# Mutating a minibinder against a barstar family protein

The target was a barstar family protein from an uncultured Friedmanniella sp.

Target sequence: MAGEEPGADGLTWLEPDQLGEALALWRAEHPEGTVLELRGERAADRSAFFDEAATAWSLPSWFGRNWDALYDALNDLSWLDRPACLLVVHRADRLLRDSPEQREVLLRVLADASRRWADNPGPGTFTTLLVTDGDTAGG

Starting binder sequence: MSAESLAFRRLSREEKIAHLRRYYERRRGLGGYADDEADRRDLRRFRELVEAGLEDGSDEELDAFYDFLREFYPFHYRRLLAAVRRAA

Predicted complex (target, then binder):
Amino acid sequence: MAGEEPGADGLTWLEPDQLGEALALWRAEHPEGTVLELRGERAADRSAFFDEAATAWSLPSWFGRNWDALYDALNDLSWLDRPACLLVVHRADRLLRDSPEQREVLLRVLADASRRWADNPGPGTFTTLLVTDGDTAGG
Amino acid sequence: MSAESLAFRRLSREEKIAHLRRYYERRRGLGGYADDEADRRDLRRFRELVEAGLEDGSDEELDAFYDFLREFYPFHYRRLLAAVRRAA
Repeated sequence: MAGEEPGADGLTWLEPDQLGEALALWRAEHPEGTVLELRGERAADRSAFFDEAATAWSLPSWFGRNWDALYDALNDLSWLDRPACLLVVHRADRLLRDSPEQREVLLRVLADASRRWADNPGPGTFTTLLVTDGDTAGG
Repeated sequence: MSAESLAFRRLSREEKIAHLRRYYERRRGLGGYADDEADRRDLRRFRELVEAGLEDGSDEELDAFYDFLREFYPFHYRRLLAAVRRAA
């Protein structure tokens, strides 16, 4: 899904100094939602990503470590027991930097999951904030 | 082997087929994000099994398909299983 507008797909790129306000607004809108976090510098390749996500998001032990299982998880969200979910990826410039094809797959999974929730009626939602490193992209 | 995988293996052939068909139809197809050749091969294999007819699969193929669906679509399947068990 490279080339699509990030905000239109539920993916929003932020500078680090924009995160505080974005979080505050999201939490005000979803007081019973949950925020998941991922440290991009800890997820430089496929294996590291799934290790970090499984721990940081408390994925069940039976989670299959593959992109289809991740998409299935994000379209369900039941292990979080909350209707709304925000994913914050810190230093997202570094996410899957050693596996650029995998990075494209992940971004597609995240965007497709957001679209699926947005297309369905109800309170459920899934969106992603991609917070830049700030110093590698120049801005 | 998971308790669910063992339980599936004990189902009659007719029950296995009905179970897989229900899961496949609720899943609305297979695949979309597989990123290595082994997974793509499995997706192709199981897509062909469904297209040819699950009735033509061996018990071993049906058992493998169940394990694949649980690995690749575990949340959707677990919701279906829980709903069926509550109704029973």

All structures and outcomes below were computed, and none was tested experimentally.

## Trial 1: F72L

F72L, in binder helix 4, was predicted to be damaging. The phenylalanine had rested against target N66 and D68, with a backbone hydrogen bond to target A69. With leucine, the binder could not be placed reliably, perhaps because a branched side chain fitted this polar surface less well than a flat ring.

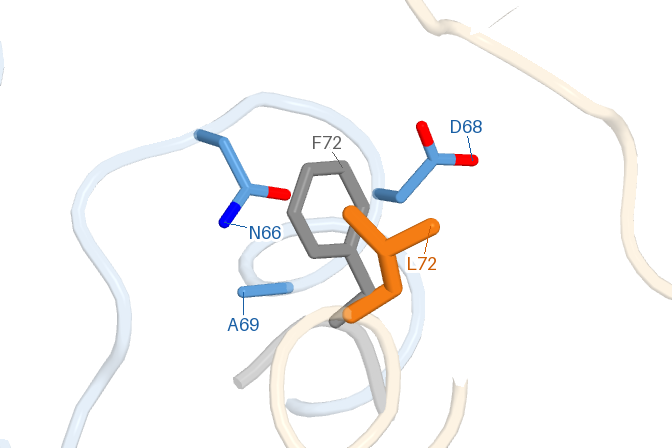
F72L beside target N66, D68 and A69, with the old side chain gray, the new one orange and target residues blue. These views use one predicted model apiece and draw its polar contacts as dashes; the discussion ignores those that don't recur across predictions.

## Trial 2: G31T and F75Y

Together, G31T and F75Y were predicted to be damaging. Binder G31, in a loop, had only grazed target D68, whereas F75, in helix 5, had nestled among target P60, W62, D72, A73, D76 and W79. The variant's position was uncertain, and either the added hydroxyl at 75 or reduced loop flexibility could have been responsible.

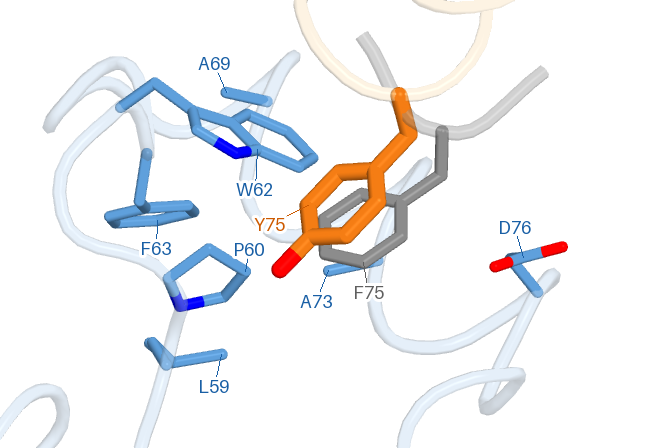
F75Y with target residues including P60, W62, A73 and D76.

## Trial 3: F72H

F72H was predicted to be advantageous and entered the working design. Histidine kept the phenylalanine's contacts and added hydrogen bonds to target N66 and D68, although binder A34 lost its backbone hydrogen bond to D68. A ring with polar nitrogens probably suited these polar neighbours better than either phenylalanine or leucine.

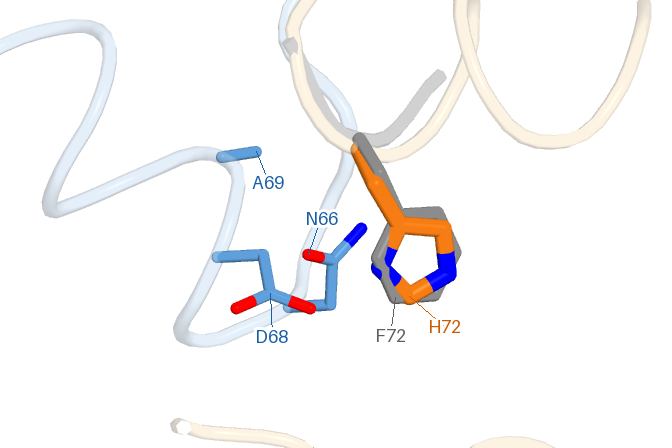
F72H with target N66, D68 and A69.

## Trial 4: Y73H and F75L

The pair Y73H and F75L was predicted to be severely damaging. Binder Y73, in the loop between helices 4 and 5, had only brushed target D68 and D72. No dependable binding arrangement emerged. Losing the well-surrounded F75 ring seemed the likelier cause, but the mutations were not separated.

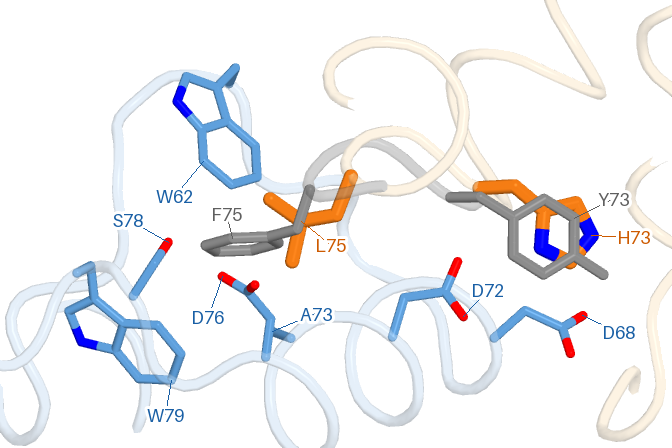
Y73H and F75L with target residues including W62, D68, D72 and W79.

## Trial 5: F75R and R78L

Combining F75R with R78L was also predicted to be very damaging. Both original helix 5 residues had leaned against target W62, and the variant had no well-defined placement. Arginine at 75 might have seemed a match for target D72 and D76, but it may have been a poor replacement for a ring among tryptophans. The share due to R78L was unknown.

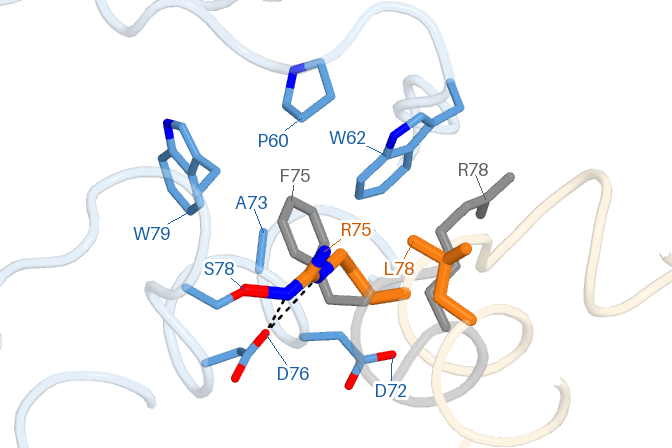
F75R and R78L with target residues including W62, D72, D76 and W79.

## Trial 6: Y33N

Y33N was predicted to be highly damaging. This binder loop tyrosine had lain against target W67, D68, Y71, R108, V109 and D112, hydrogen bonding to D112 and making a backbone hydrogen bond with D68. The variant could not be positioned with confidence. Asparagine was probably too small to cover that surface or reach D112.

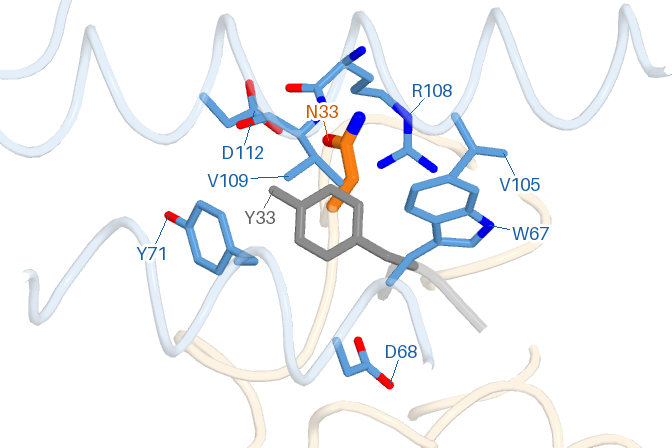
Y33N laid onto the earlier design's pose, with target residues including W67, Y71, V109 and D112.

## Trial 7: F68P and P74Y

F68P with P74Y was predicted to be strongly damaging. Binder F68 had made no consistent contact with the target, while P74, early in helix 5, had sat against target W62 and A69. The resulting complex was uncertain. Proline could have disrupted helix 4, tyrosine could have crowded the interface, or both.

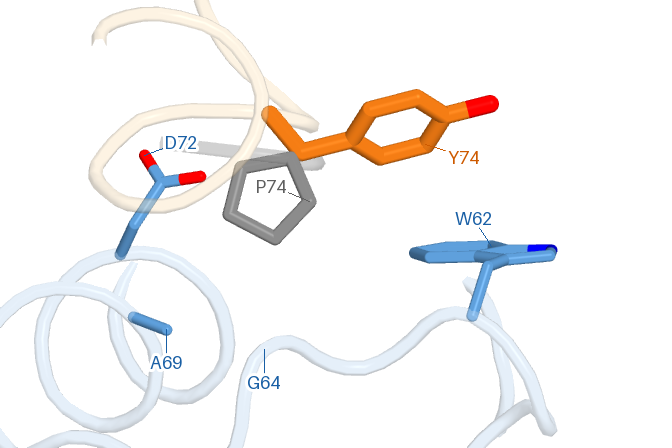
P74Y with target W62, G64, A69 and D72.

## Trial 8: F75H

On its own, F75H was predicted to be severely damaging, and the binder no longer had a reliable placement. The substitution that had helped at binder position 72 here put a smaller, polar ring between target P60, W62, A73 and W79. This pocket apparently needed hydrophobic bulk despite the aspartates beside it.

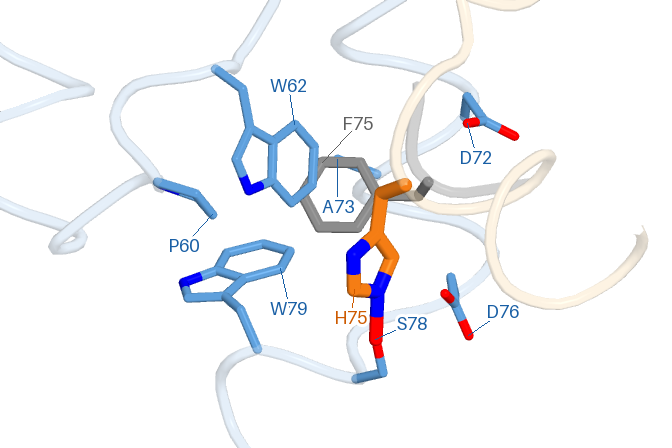
F75H with target residues including P60, W62, A73 and W79.

## Trial 9: F75M

F75M was predicted to be damaging, though less so than histidine. Methionine retained most of the phenylalanine's contacts, including the backbone hydrogen bond to target D72, but lost target P60. Binder P74 gained contact with D72. A flexible hydrophobic chain seemed to fill the pocket only in part.

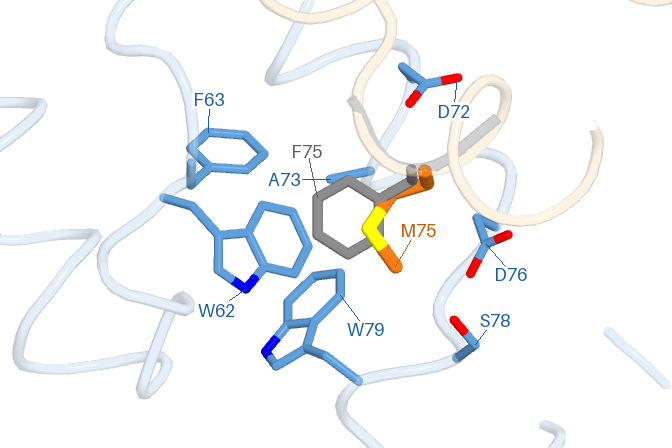
F75M with target residues including W62, D72, A73 and W79.

## Trial 10: Y33F and F75Y

Making both Y33F and F75Y was predicted to be very damaging. The pair removed the binder hydroxyl that had bonded to target D112 and added one in the pocket by target W62. With no trustworthy arrangement of the complex, the harm could not be divided between them.

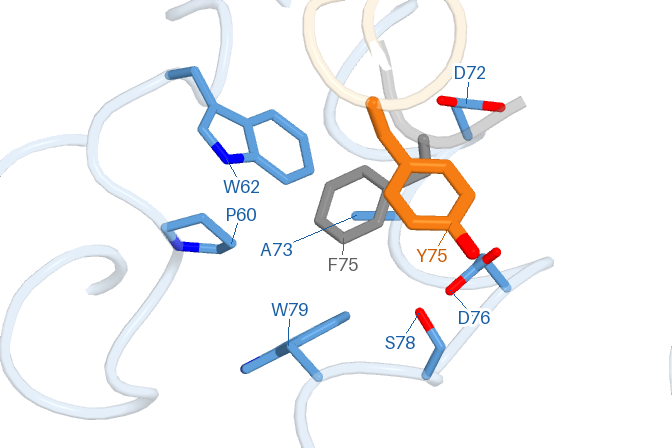
F75Y laid onto the earlier design's pose, with target residues including P60, W62 and W79.

## Trial 11: P74H

P74H was predicted to be damaging. Histidine still met target W62 and gained a backbone hydrogen bond to target D72, but lost contact with target A69. Binder G32 gained a backbone hydrogen bond to target D68, while binder H72 lost its bonds to target N66 and D68. The compact, rigid proline may have helped hold H72 in position.

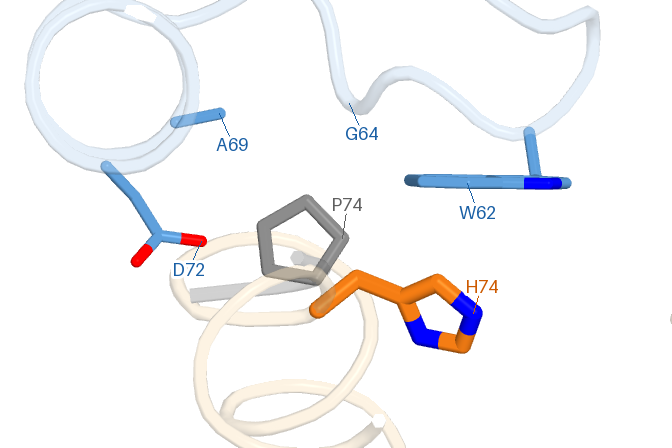
P74H with target W62, G64, A69 and D72.

## Trial 12: D35L

D35L was predicted to be highly damaging. This binder loop aspartate had formed a salt bridge with target R46 and a hydrogen bond with target W67. Leucine could supply neither, which probably explained why the variant found no convincing position on the target.

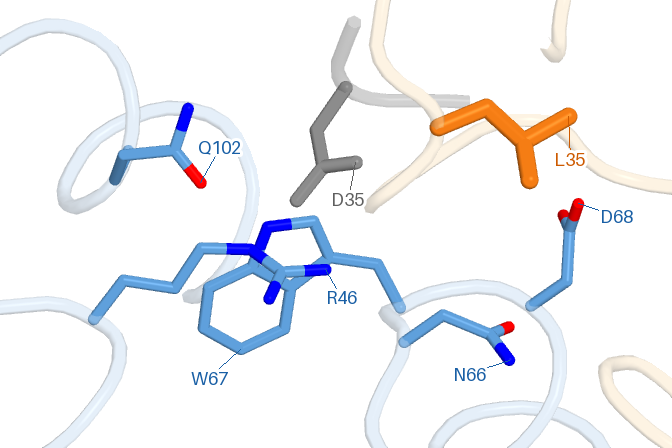
D35L laid onto the earlier design's pose, with target residues including R46, W67 and Q102.

## Trial 13: R28P and Y73L

R28P and Y73L together were predicted to be tolerated, with essentially no change, and were not kept. Binder loop position 28 had no lasting target contact with either residue. Leucine at 73 settled against target D72, where tyrosine had only skimmed D68 and D72. Neither original side chain appeared essential in this design.

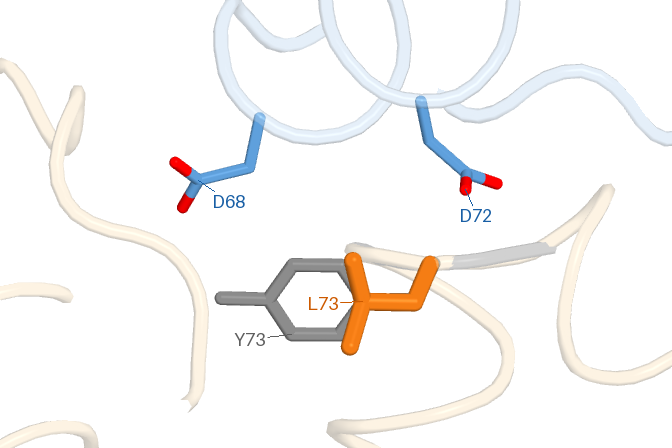
Y73L with target D68 and D72.

## Trial 14: A34V

A34V was predicted to be advantageous and joined F72H in the working design. Like alanine, valine made only glancing contact with target D68, so its own contacts did not explain the gain. Nearby binder G32 acquired a backbone hydrogen bond to D68, suggesting that the branched side chain had adjusted the loop's shape.

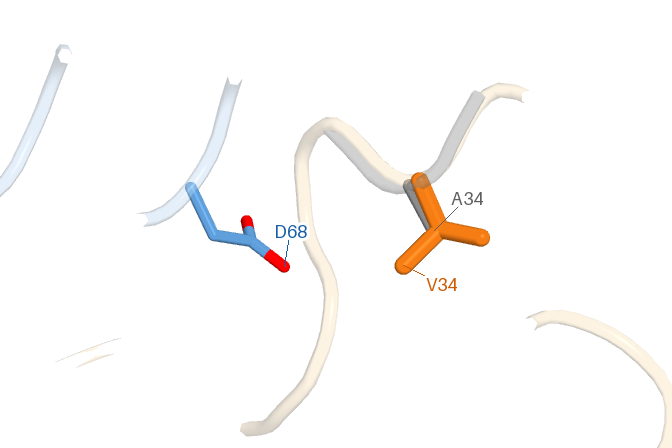
A34V with target D68.

## Trial 15: H76L

H76L, in binder helix 5, was predicted to be damaging. The backbone hydrogen bond from this position to target D72 survived, but binder H72 lost its hydrogen bond to target N66. The cost may therefore have come from a small shift elsewhere in the interface.

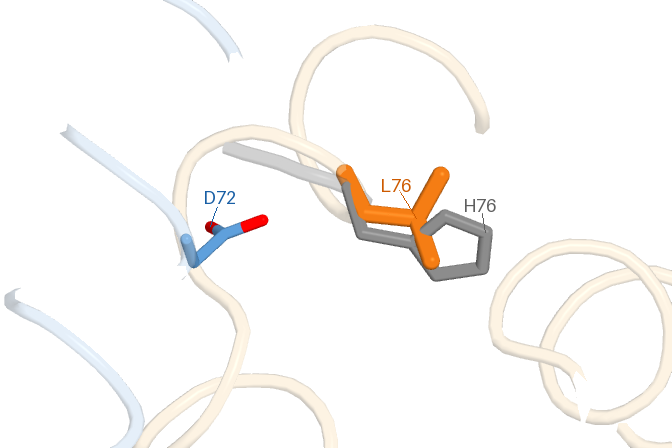
H76L with target D72.

## Trial 16: R78H

R78H was predicted to be damaging too. Both residues lay against target W62 from binder helix 5, so the contacts offered no clear explanation. Arginine's longer, positively charged side chain may have suited the tryptophan ring better.

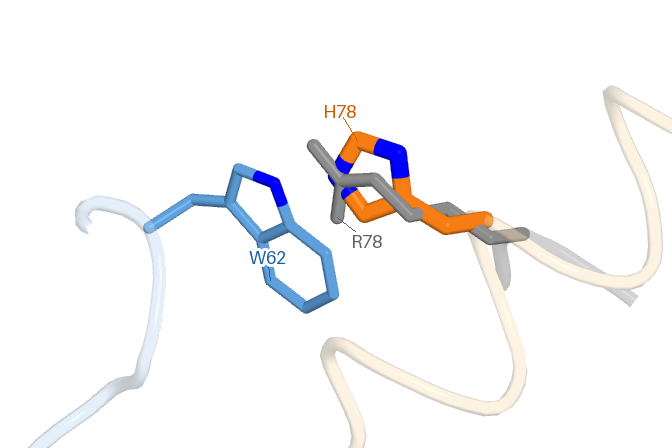
R78H with target W62.

## Trial 17: Y33F

Tried alone, Y33F was predicted to be damaging. Phenylalanine preserved the ring's contacts with target W67, D68, Y71, V105, R108 and V109, but could only touch target D112 without hydrogen bonding to it. Together with the much larger loss for Y33N, this suggested that the ring anchored the loop and the hydroxyl added to its hold.

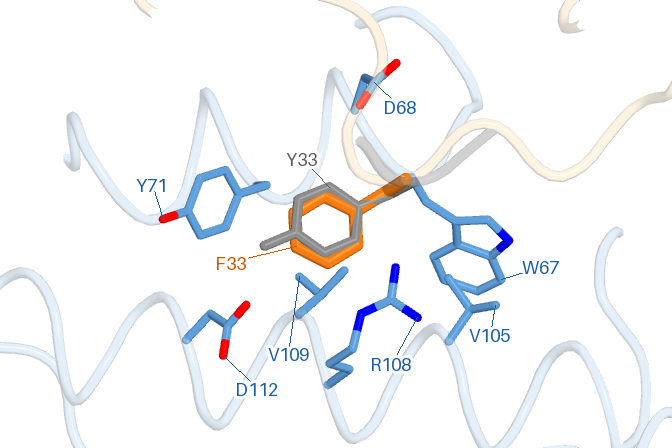
Y33F with target residues including W67, Y71, V109 and D112.

## Trial 18: G32P and H76L

G32P combined with H76L was predicted to be advantageous, and both entered the working design. Proline gave up the glycine's backbone hydrogen bonds to target D68 and R108, and binder Y33 stopped resting against D68. In exchange, binder G29 formed a backbone hydrogen bond with target R116, and binder L30 met target Y71. L76 kept its backbone bond to target D72.

Because H76L alone had been damaging in the same working design, the gain probably came from proline reshaping the loop. G32P was never tried alone, however, so the two could have acted together.

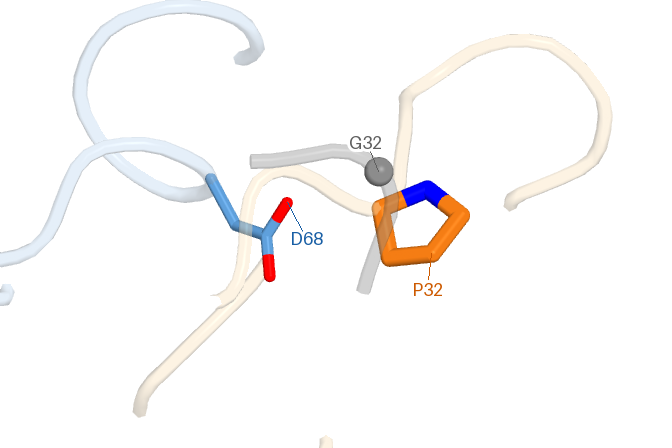
G32P with target D68.

## Trial 19: Y73M

Y73M was predicted to be damaging. In this working design the tyrosine had rested on target D68, whereas methionine only grazed target D72. Binder Y33 gained contact with target D112, but the G29 and L30 contacts disappeared, as did a salt bridge from binder R79 to D72. Although Y73 had been replaceable in trial 13, it may now have supported the rearranged interface.

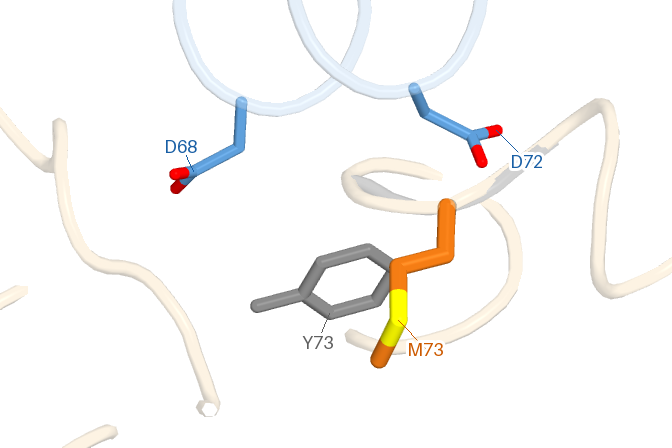
Y73M with target D68 and D72.

## The final design

The best design overall came from trial 18 and carried G32P, A34V, F72H and H76L. It was predicted to be far better than the starting binder, with a confidently modelled interface.

Final binder sequence: MSAESLAFRRLSREEKIAHLRRYYERRRGLGPYVDDEADRRDLRRFRELVEAGLEDGSDEELDAFYDFLREHYPFLYRRLLAAVRRAA

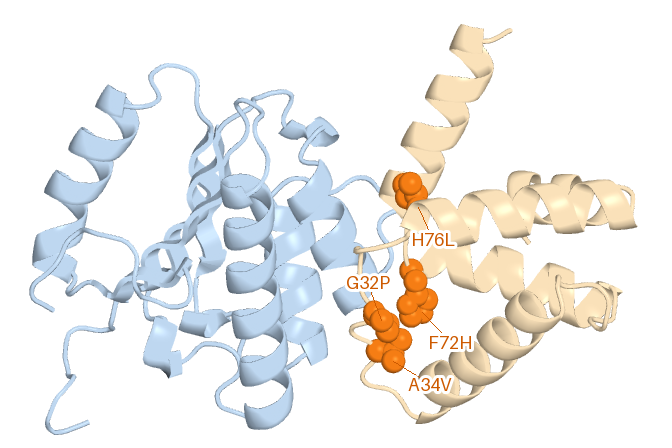
The final complex, with the target pale blue, the binder pale orange and side chains that differ from the start as orange spheres.

## What this target wants from a binder

The predictions favored two aromatic anchors on the binder. Position 75 needed phenylalanine's hydrophobic ring among target P60, W62, A73 and W79. Position 33 needed tyrosine, with its ring against target W67, Y71 and V109 and its hydroxyl bonded to D112.

Around these anchors, the predictions favored matched polar groups: aspartate at binder position 35 for target R46 and W67, and histidine at 72 beside target N66 and D68. Binder P74 and R78 were preferred against target W62, and Y73 against D68 in the final design, where binder R79 also paired with target D72 and D76. Valine at 34 and, in combination with L76, proline at 32 seemed to help through loop shape.

The changes to avoid, according to the predictions, were polar or non-aromatic replacements for binder F75, loss of the ring or hydroxyl of Y33, and leucine in the polar surroundings of positions 35 and 72.